# Nanobody design review: a resolvase N-terminal domain

The target is the N-terminal domain of a resolvase from Anaerobium acetethylicum.

Target sequence: MEEHVRICIYVRSNDRSSKLDTRLEELLEFAKQHSLKVTKCIVEIDEAGDISREGIKQLLRGLCDGEYEMILITSIDTITKCGKEIHSFLETVERYGKSLYSVGDGKKLTINSYSIS

Starting nanobody, numbered sequentially along the chain: QVQLQESGGGLVQAGGSLRLSCAASEHLSSKYVLGWFRQAPGKEREFVAAIRWKDGSTYYADSVKGRFTISRDNAKRTQYLQMSSLKPEDTAVYYCAARLSEEGIDNPDLYPYWGQGTQVTVSS

Computed backbone of the complex, before any changes:
């Protein structure tokens, strides 16, 4: 008997475009194919350069509260393009004992994976 | 990506009727499910009704079944919530929401797209 990993799907765009729905569908299909249980979906229209934005606060709050064990995103650029913010975000996820998975990179993102780039 | 705008809220006497509308700003593909949720002060958001855009299949919370009817107009990209036999307990802010899958249709956490809400007040 197999327990399904509980996840939050997070999608962000700078503007309202049909690519948001396409990206959300891709992440939903990925979750289905890998037997991941989606417990929350967050879509945010905002710029990538400020991890203090409401969508990130919501994402981290749910992660901290145990609503899900893993965040599923397309790439780290979804969260931020700023290197210091990437490191801070990954530290927080790891401090909570949770994980972040990038479909575009095909792997979990950790502080060590960021330092390579 | 869809933007949702509710309208039709207001004050109504108990036993009365009210029709809420939710207009989408852009194309609603057959993949969407549109829903209504409501939130009274100090309470969590509660599922009211949903409609699958593809075929018009409907889903209702037990508390409103038989009194509320959800419907759609594809040409106007609008869904409607017809509320009848209203009770003071129906007083809440009503939110339109949208999503791309059907698992957990009554779970607000699975709806990524939301309108701003419209107040419905039922006086006795």

All structures here are computed, and each edit's effect comes from comparing predicted interfaces rather than from measurement.

## 1. N107T and L110V

Both edits fall in the binder's CDR3, where N107 grazes target T39 and L110 packs against target V38, T39 and K40. Predicted affinity decreases, and the starting design remains the current lead. The candidate has no reliable pose. Valine may be too short to cover leucine's patch, though either edit could be responsible.

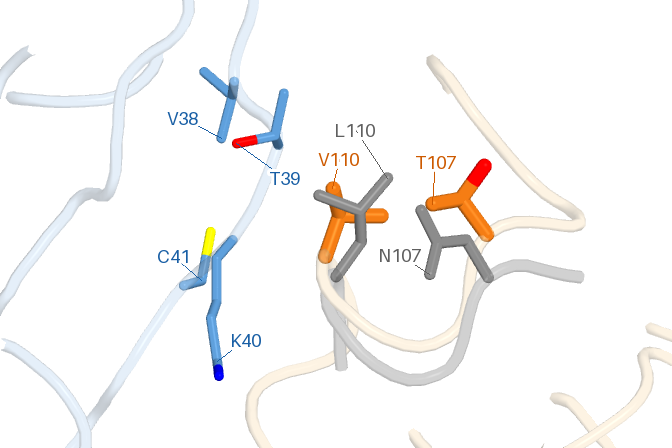
Binder edits L110V and N107T beside target V38, T39, K40 and C41, with old side chains in gray, new ones in orange and target residues in blue. Throughout, dashed lines are the polar contacts of just the one model drawn; only those that persist from model to model count as bonds in the text.

## 2. Y32R, T58A, L100V and G104E

In CDR1, Y32 packs and hydrogen-bonds with target D21. In CDR3, L100 rests on helical target residues D21, L24 and E25. Neither T58 in CDR2 nor G104 in CDR3 makes steady contact.

Predicted affinity increases, and all four edits enter the current lead. R32 forms a salt bridge with target D21, and E104 with target K37. V100 keeps target L24 and E25, A58 stays clear, and binder Y113 loses its packing on target L24. Complementary charge is a plausible explanation, but no edit is isolated.

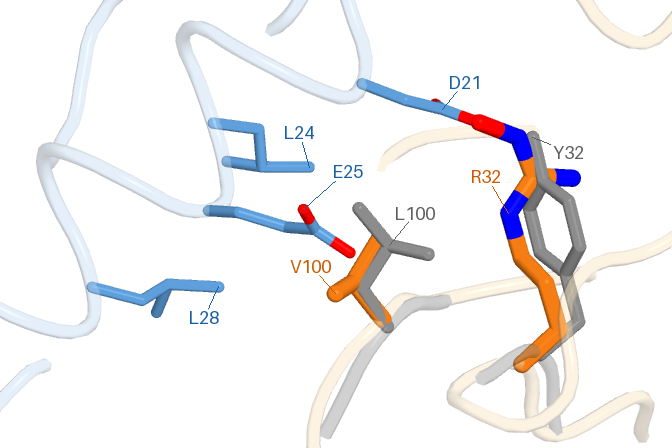
Binder edits L100V and Y32R with target D21, L24, E25 and L28.

## 3. P112V

P112, in CDR3, lies against C41 and V43 on a target strand. With valine there, predicted affinity decreases, so proline stays. V112 retains those contacts and adds target L24, so the contacts do not explain the decline. Proline's ring may help hold the loop in shape.

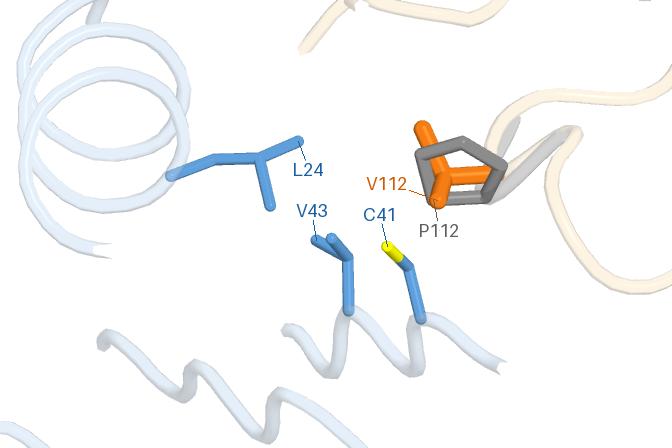
Binder edit P112V with target L24, C41 and V43.

## 4. R32Y and L110F

These edits replace the arginine paired with target D21 and the leucine covering target V38, T39 and K40. Predicted affinity decreases sharply, and neither is kept. The model cannot place the candidate with confidence. Tyrosine at position 32 is compatible with the starting pose, which makes the bulky phenylalanine the likelier cause.

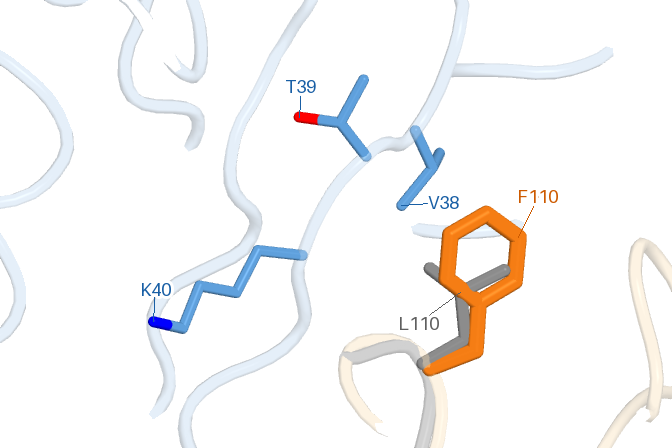
Binder edit L110F, overlaid on the earlier design's pose, with target V38, T39 and K40.

## 5. V100A and L110Y

Binder V100 sits on target L24 and E25, while L110 sits on target V38, T39 and K40. A large decrease in predicted affinity leaves the current lead in place. No dependable pose emerges. Alanine may underfill one site while tyrosine crowds the other, but the effects cannot be separated here.

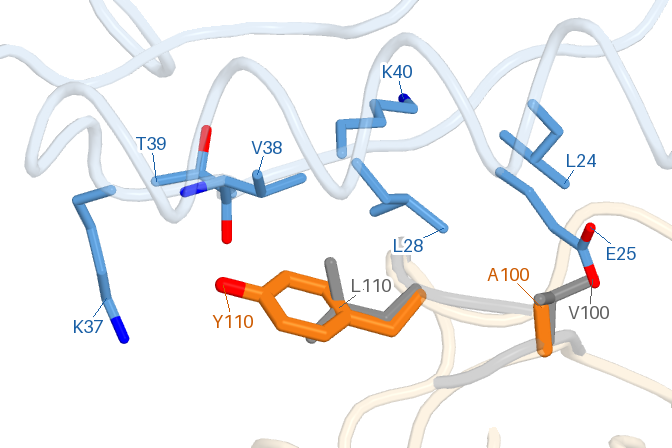
Binder edits V100A and L110Y, overlaid on the earlier design's pose, with target L24, E25, L28 and K37 through K40.

## 6. E26L, L110F, P112M and Y113F

E26 in CDR1 only brushes target R16. In CDR3, L110 covers target V38 through K40, P112 meets target C41 and V43, and Y113 packs on target V43 and hydrogen-bonds to target D21.

Predicted affinity decreases steeply, and the set is dropped. The pose is uncertain. Phenylalanine again occupies position 110, but losing the proline ring or the tyrosine hydroxyl could also contribute.

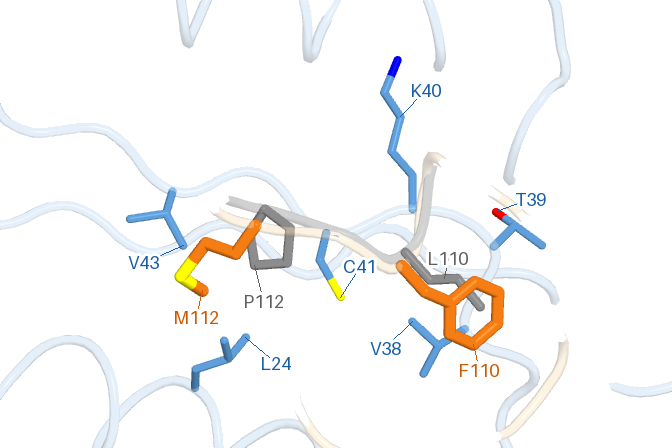
Binder edits P112M and L110F, overlaid on the earlier design's pose, with target L24, V38 through C41, and V43.

## 7. R32E, S101R, P112A and Y113F

Binder R32 and Y113 both bond to target D21, P112 and Y113 pack on the target strand, and S101 in CDR3 skims target L28. This candidate is discarded after a large decrease in predicted affinity. It finds no convincing pose. Glutamate at position 32 would be expected to repel target D21, and phenylalanine cannot hydrogen-bond to it, although any of the edits may share the blame.

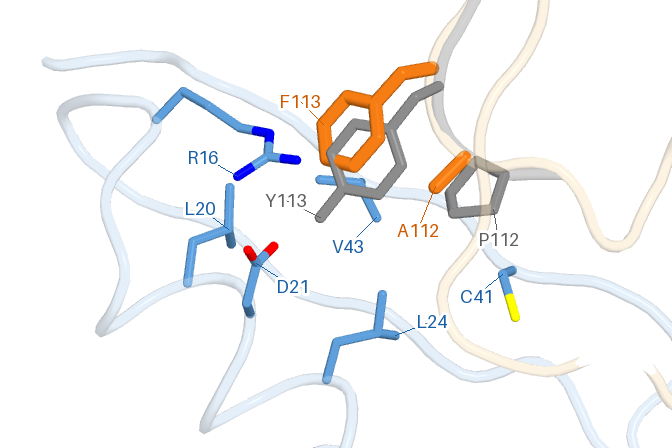
Binder edits Y113F and P112A with target R16, L20, D21, L24, C41 and V43.

## 8. K31G and D109M

K31 in CDR1 leans on target E25. D109 in CDR3 packs on target K40, pairs its backbone with that of target C41, and lies near the like-charged target E67.

Predicted affinity decreases markedly, so both original residues stay. There is no trustworthy pose to inspect. Glycine removes a positive side chain beside the acidic helix, and methionine puts a nonpolar one among charges; either could be costly.

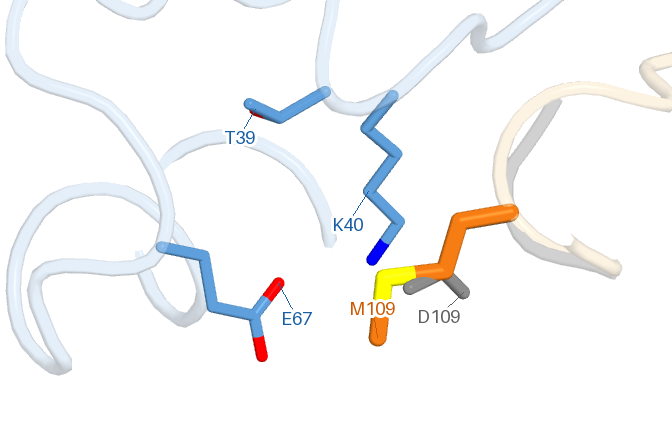
Binder edit D109M with target T39, K40 and E67.

## 9. S101G

Binder S101 makes only glancing contact with target L28. On its removal, predicted affinity increases, and S101G joins the current lead. G101 has no steady target contact, so no new bond accounts for the gain. Glycine's backbone freedom may let CDR3 settle more comfortably beside the helix.

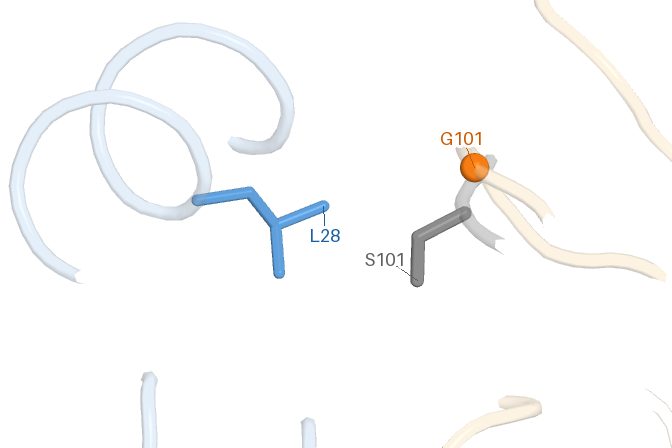
Binder edit S101G with target L28.

## 10. S29T and D109E

S29 in CDR1 hydrogen-bonds to target D21, and D109 packs on target K40 while pairing with the backbone of target C41. Predicted affinity is essentially unchanged, and the current lead stands. T29 loses the hydrogen bond. E109 keeps the packing and backbone pairing and forms a salt bridge with target K40, but lies near target E67. The changes may offset each other, or each may matter little.

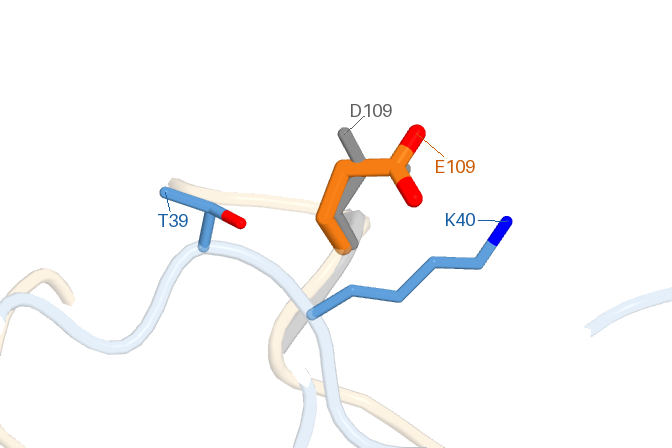
Binder edit D109E with target T39 and K40.

## 11. L110F

Here the leucine against target V38, T39 and K40 is the only residue changed. Predicted affinity decreases heavily, and L110 is retained. Phenylalanine alone is enough to make the pose unreliable. Together with the candidates carrying valine or tyrosine, this suggests that the patch needs leucine's particular size and shape.

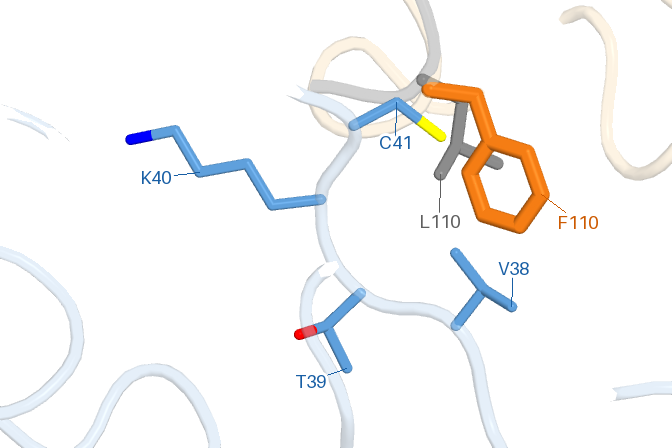
Binder edit L110F with target V38, T39, K40 and C41.

## 12. L28Y and L34M

Neither of these binder CDR1 leucines touches the target steadily. Predicted affinity increases, and both edits pass into the current lead.

Y28 just reaches target D21, and M34 makes no steady contact. The new interactions lie elsewhere: binder S29 packs on target D21 and hydrogen-bonds to target E25, while binder Y113 regains target L24. One or both edits probably act indirectly, by adjusting how the loops sit.

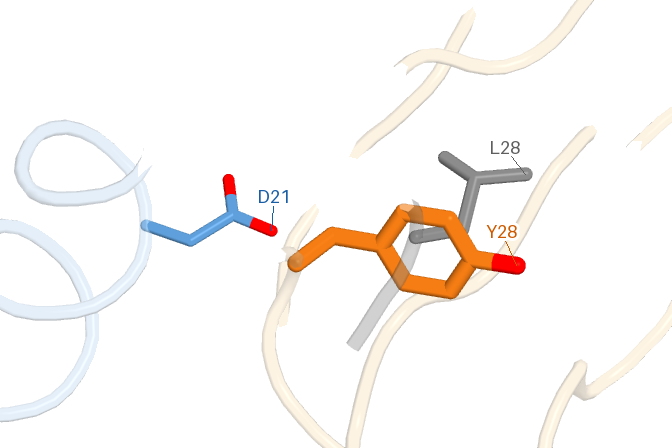
Binder edit L28Y near target D21, with the old binder overlaid on the new pose.

## 13. V100A

In the current lead, binder V100 packs against target D21, L24, E25 and L28. Alanine brings a large decrease in predicted affinity and is not adopted. A100 only grazes target E25 and L28, and binder Y113 loses target L24. A methyl group appears too small to fill this site and support the neighboring packing.

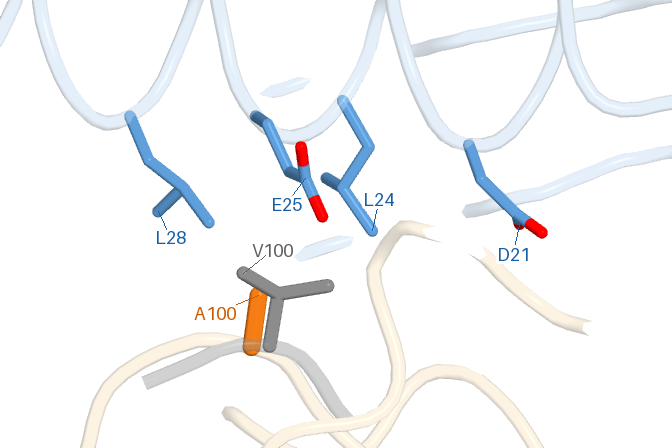
Binder edit V100A with target D21, L24, E25 and L28.

## 14. K31R

Binder K31 now forms a salt bridge with target E25. Arginine leaves predicted affinity about level, so lysine remains. R31 packs on target E25 without the bridge, suggesting that a long, positive side chain suffices without that exact pairing.

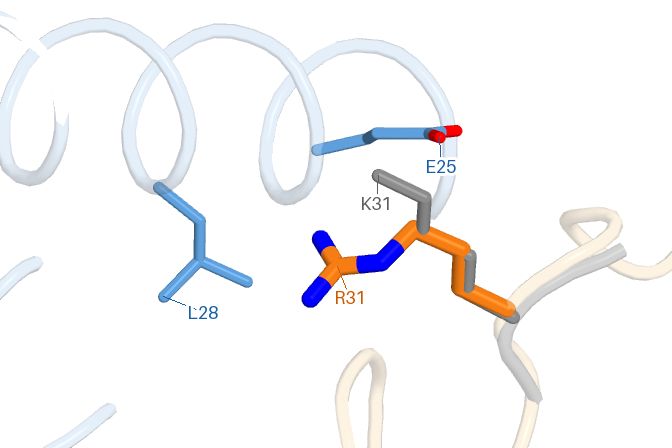
Binder edit K31R with target E25 and L28.

## 15. S29G, R32K, E104D and Y113M

Binder S29 hydrogen-bonds to target D21 and E25, R32 pairs with target D21, and E104 with target K37. Y113 packs on target L20, L24 and V43 and hydrogen-bonds to the side chain and backbone of target D21.

Predicted affinity decreases substantially, and nothing is carried forward. G29 and D104 barely reach their partners, K32 has no steady contact, and M113 lies against target R16 instead. Binder K31 loses its salt bridge and P112 loses target I42. New contacts from binder V2 to target R16 and binder Y28 to target D21 do not compensate. Preserving charge may not preserve reach or geometry, though no single edit can be blamed.

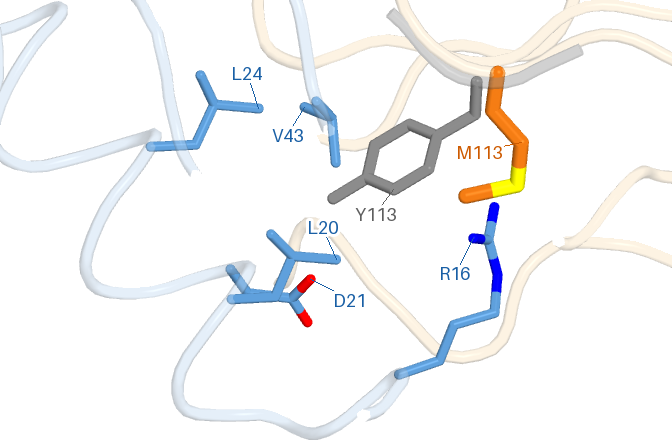
Binder edit Y113M with target R16, L20, D21, L24 and V43.

## 16. K31R, V100L, P112V and Y113E

Binder K31 pairs with target E25, V100 covers the target helix, P112 rests on target C41, I42 and V43, and Y113 spans helix and strand. The decrease in predicted affinity is large, and the current lead holds.

R31 keeps the salt bridge, L100 loses target L28, V112 trades target I42 for L24, and E113 merely brushes target R16. Binder S29, D109 and L110 also lose interactions. Y113E is a strong suspect, since it introduces negative charge at a hydrophobic site beside target D21, but P112V is also unfavorable alone.

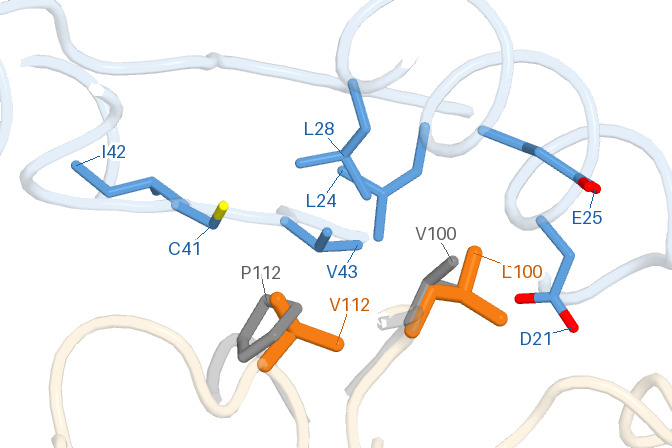
Binder edits V100L and P112V with target D21, L24, E25, L28, C41, I42 and V43.

## 17. D109K

Binder D109 packs and forms a salt bridge with target K40, and its backbone pairs with target C41. Reversing the charge barely moves predicted affinity, so aspartate stays. K109 keeps the packing and backbone pairing, and bridges to target E67 while lying near the like-charged target K40. With both charges nearby, either sign seems acceptable.

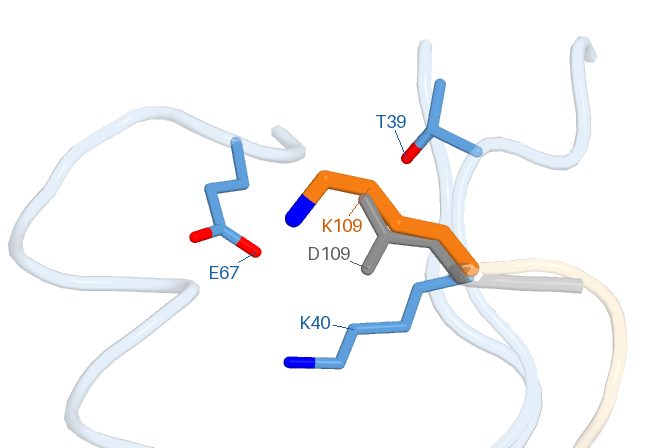
Binder edit D109K with target T39, K40 and E67.

## The best design and what the target favors

Candidate 12 is best overall, carrying L28Y, Y32R, L34M, T58A, L100V, S101G and G104E. Its modelled interface is confident, and its predicted affinity is far above that of the starting design.

Final sequence: QVQLQESGGGLVQAGGSLRLSCAASEHYSSKRVMGWFRQAPGKEREFVAAIRWKDGSAYYADSVKGRFTISRDNAKRTQYLQMSSLKPEDTAVYYCAARVGEEEIDNPDLYPYWGQGTQVTVSS

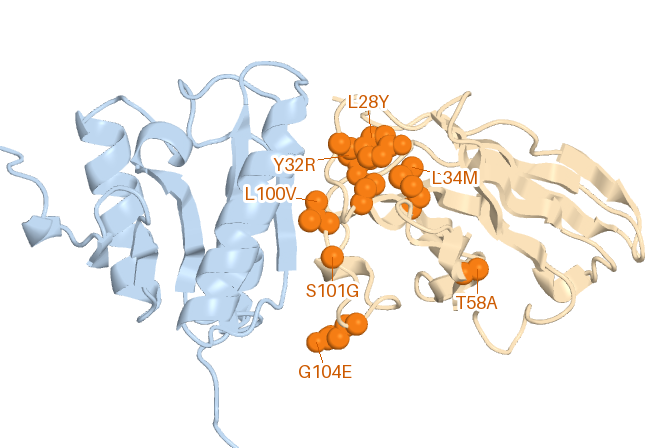
The final complex, with the target in pale blue, the binder in pale orange and side chains that differ from the start as orange spheres.

The predictions favor a CDR3 that spans the target's helix and strand. Single edits support binder V100 on the helix around target L24, L110 on target V38 through K40, and P112 on target C41 through V43. They argue against alanine at 100, phenylalanine at 110 and valine at 112, and favor glycine over serine at 101. Binder Y113 supplies both a ring for target L20, L24 and V43 and a hydroxyl for target D21. Every candidate replacing it fares much worse, although always with other edits.

Around this core, the predictions favor polar and positive CDR1 side chains facing target D21 and E25: serine at 29, lysine or arginine at 31, and arginine at 32. Binder E104 complements target K37, though its contribution is not isolated. Position 109 accepts aspartate, glutamate or lysine, each retaining backbone pairing with target C41. Acidic residues near target D21 and changes to the size of the core side chains look like the main risks.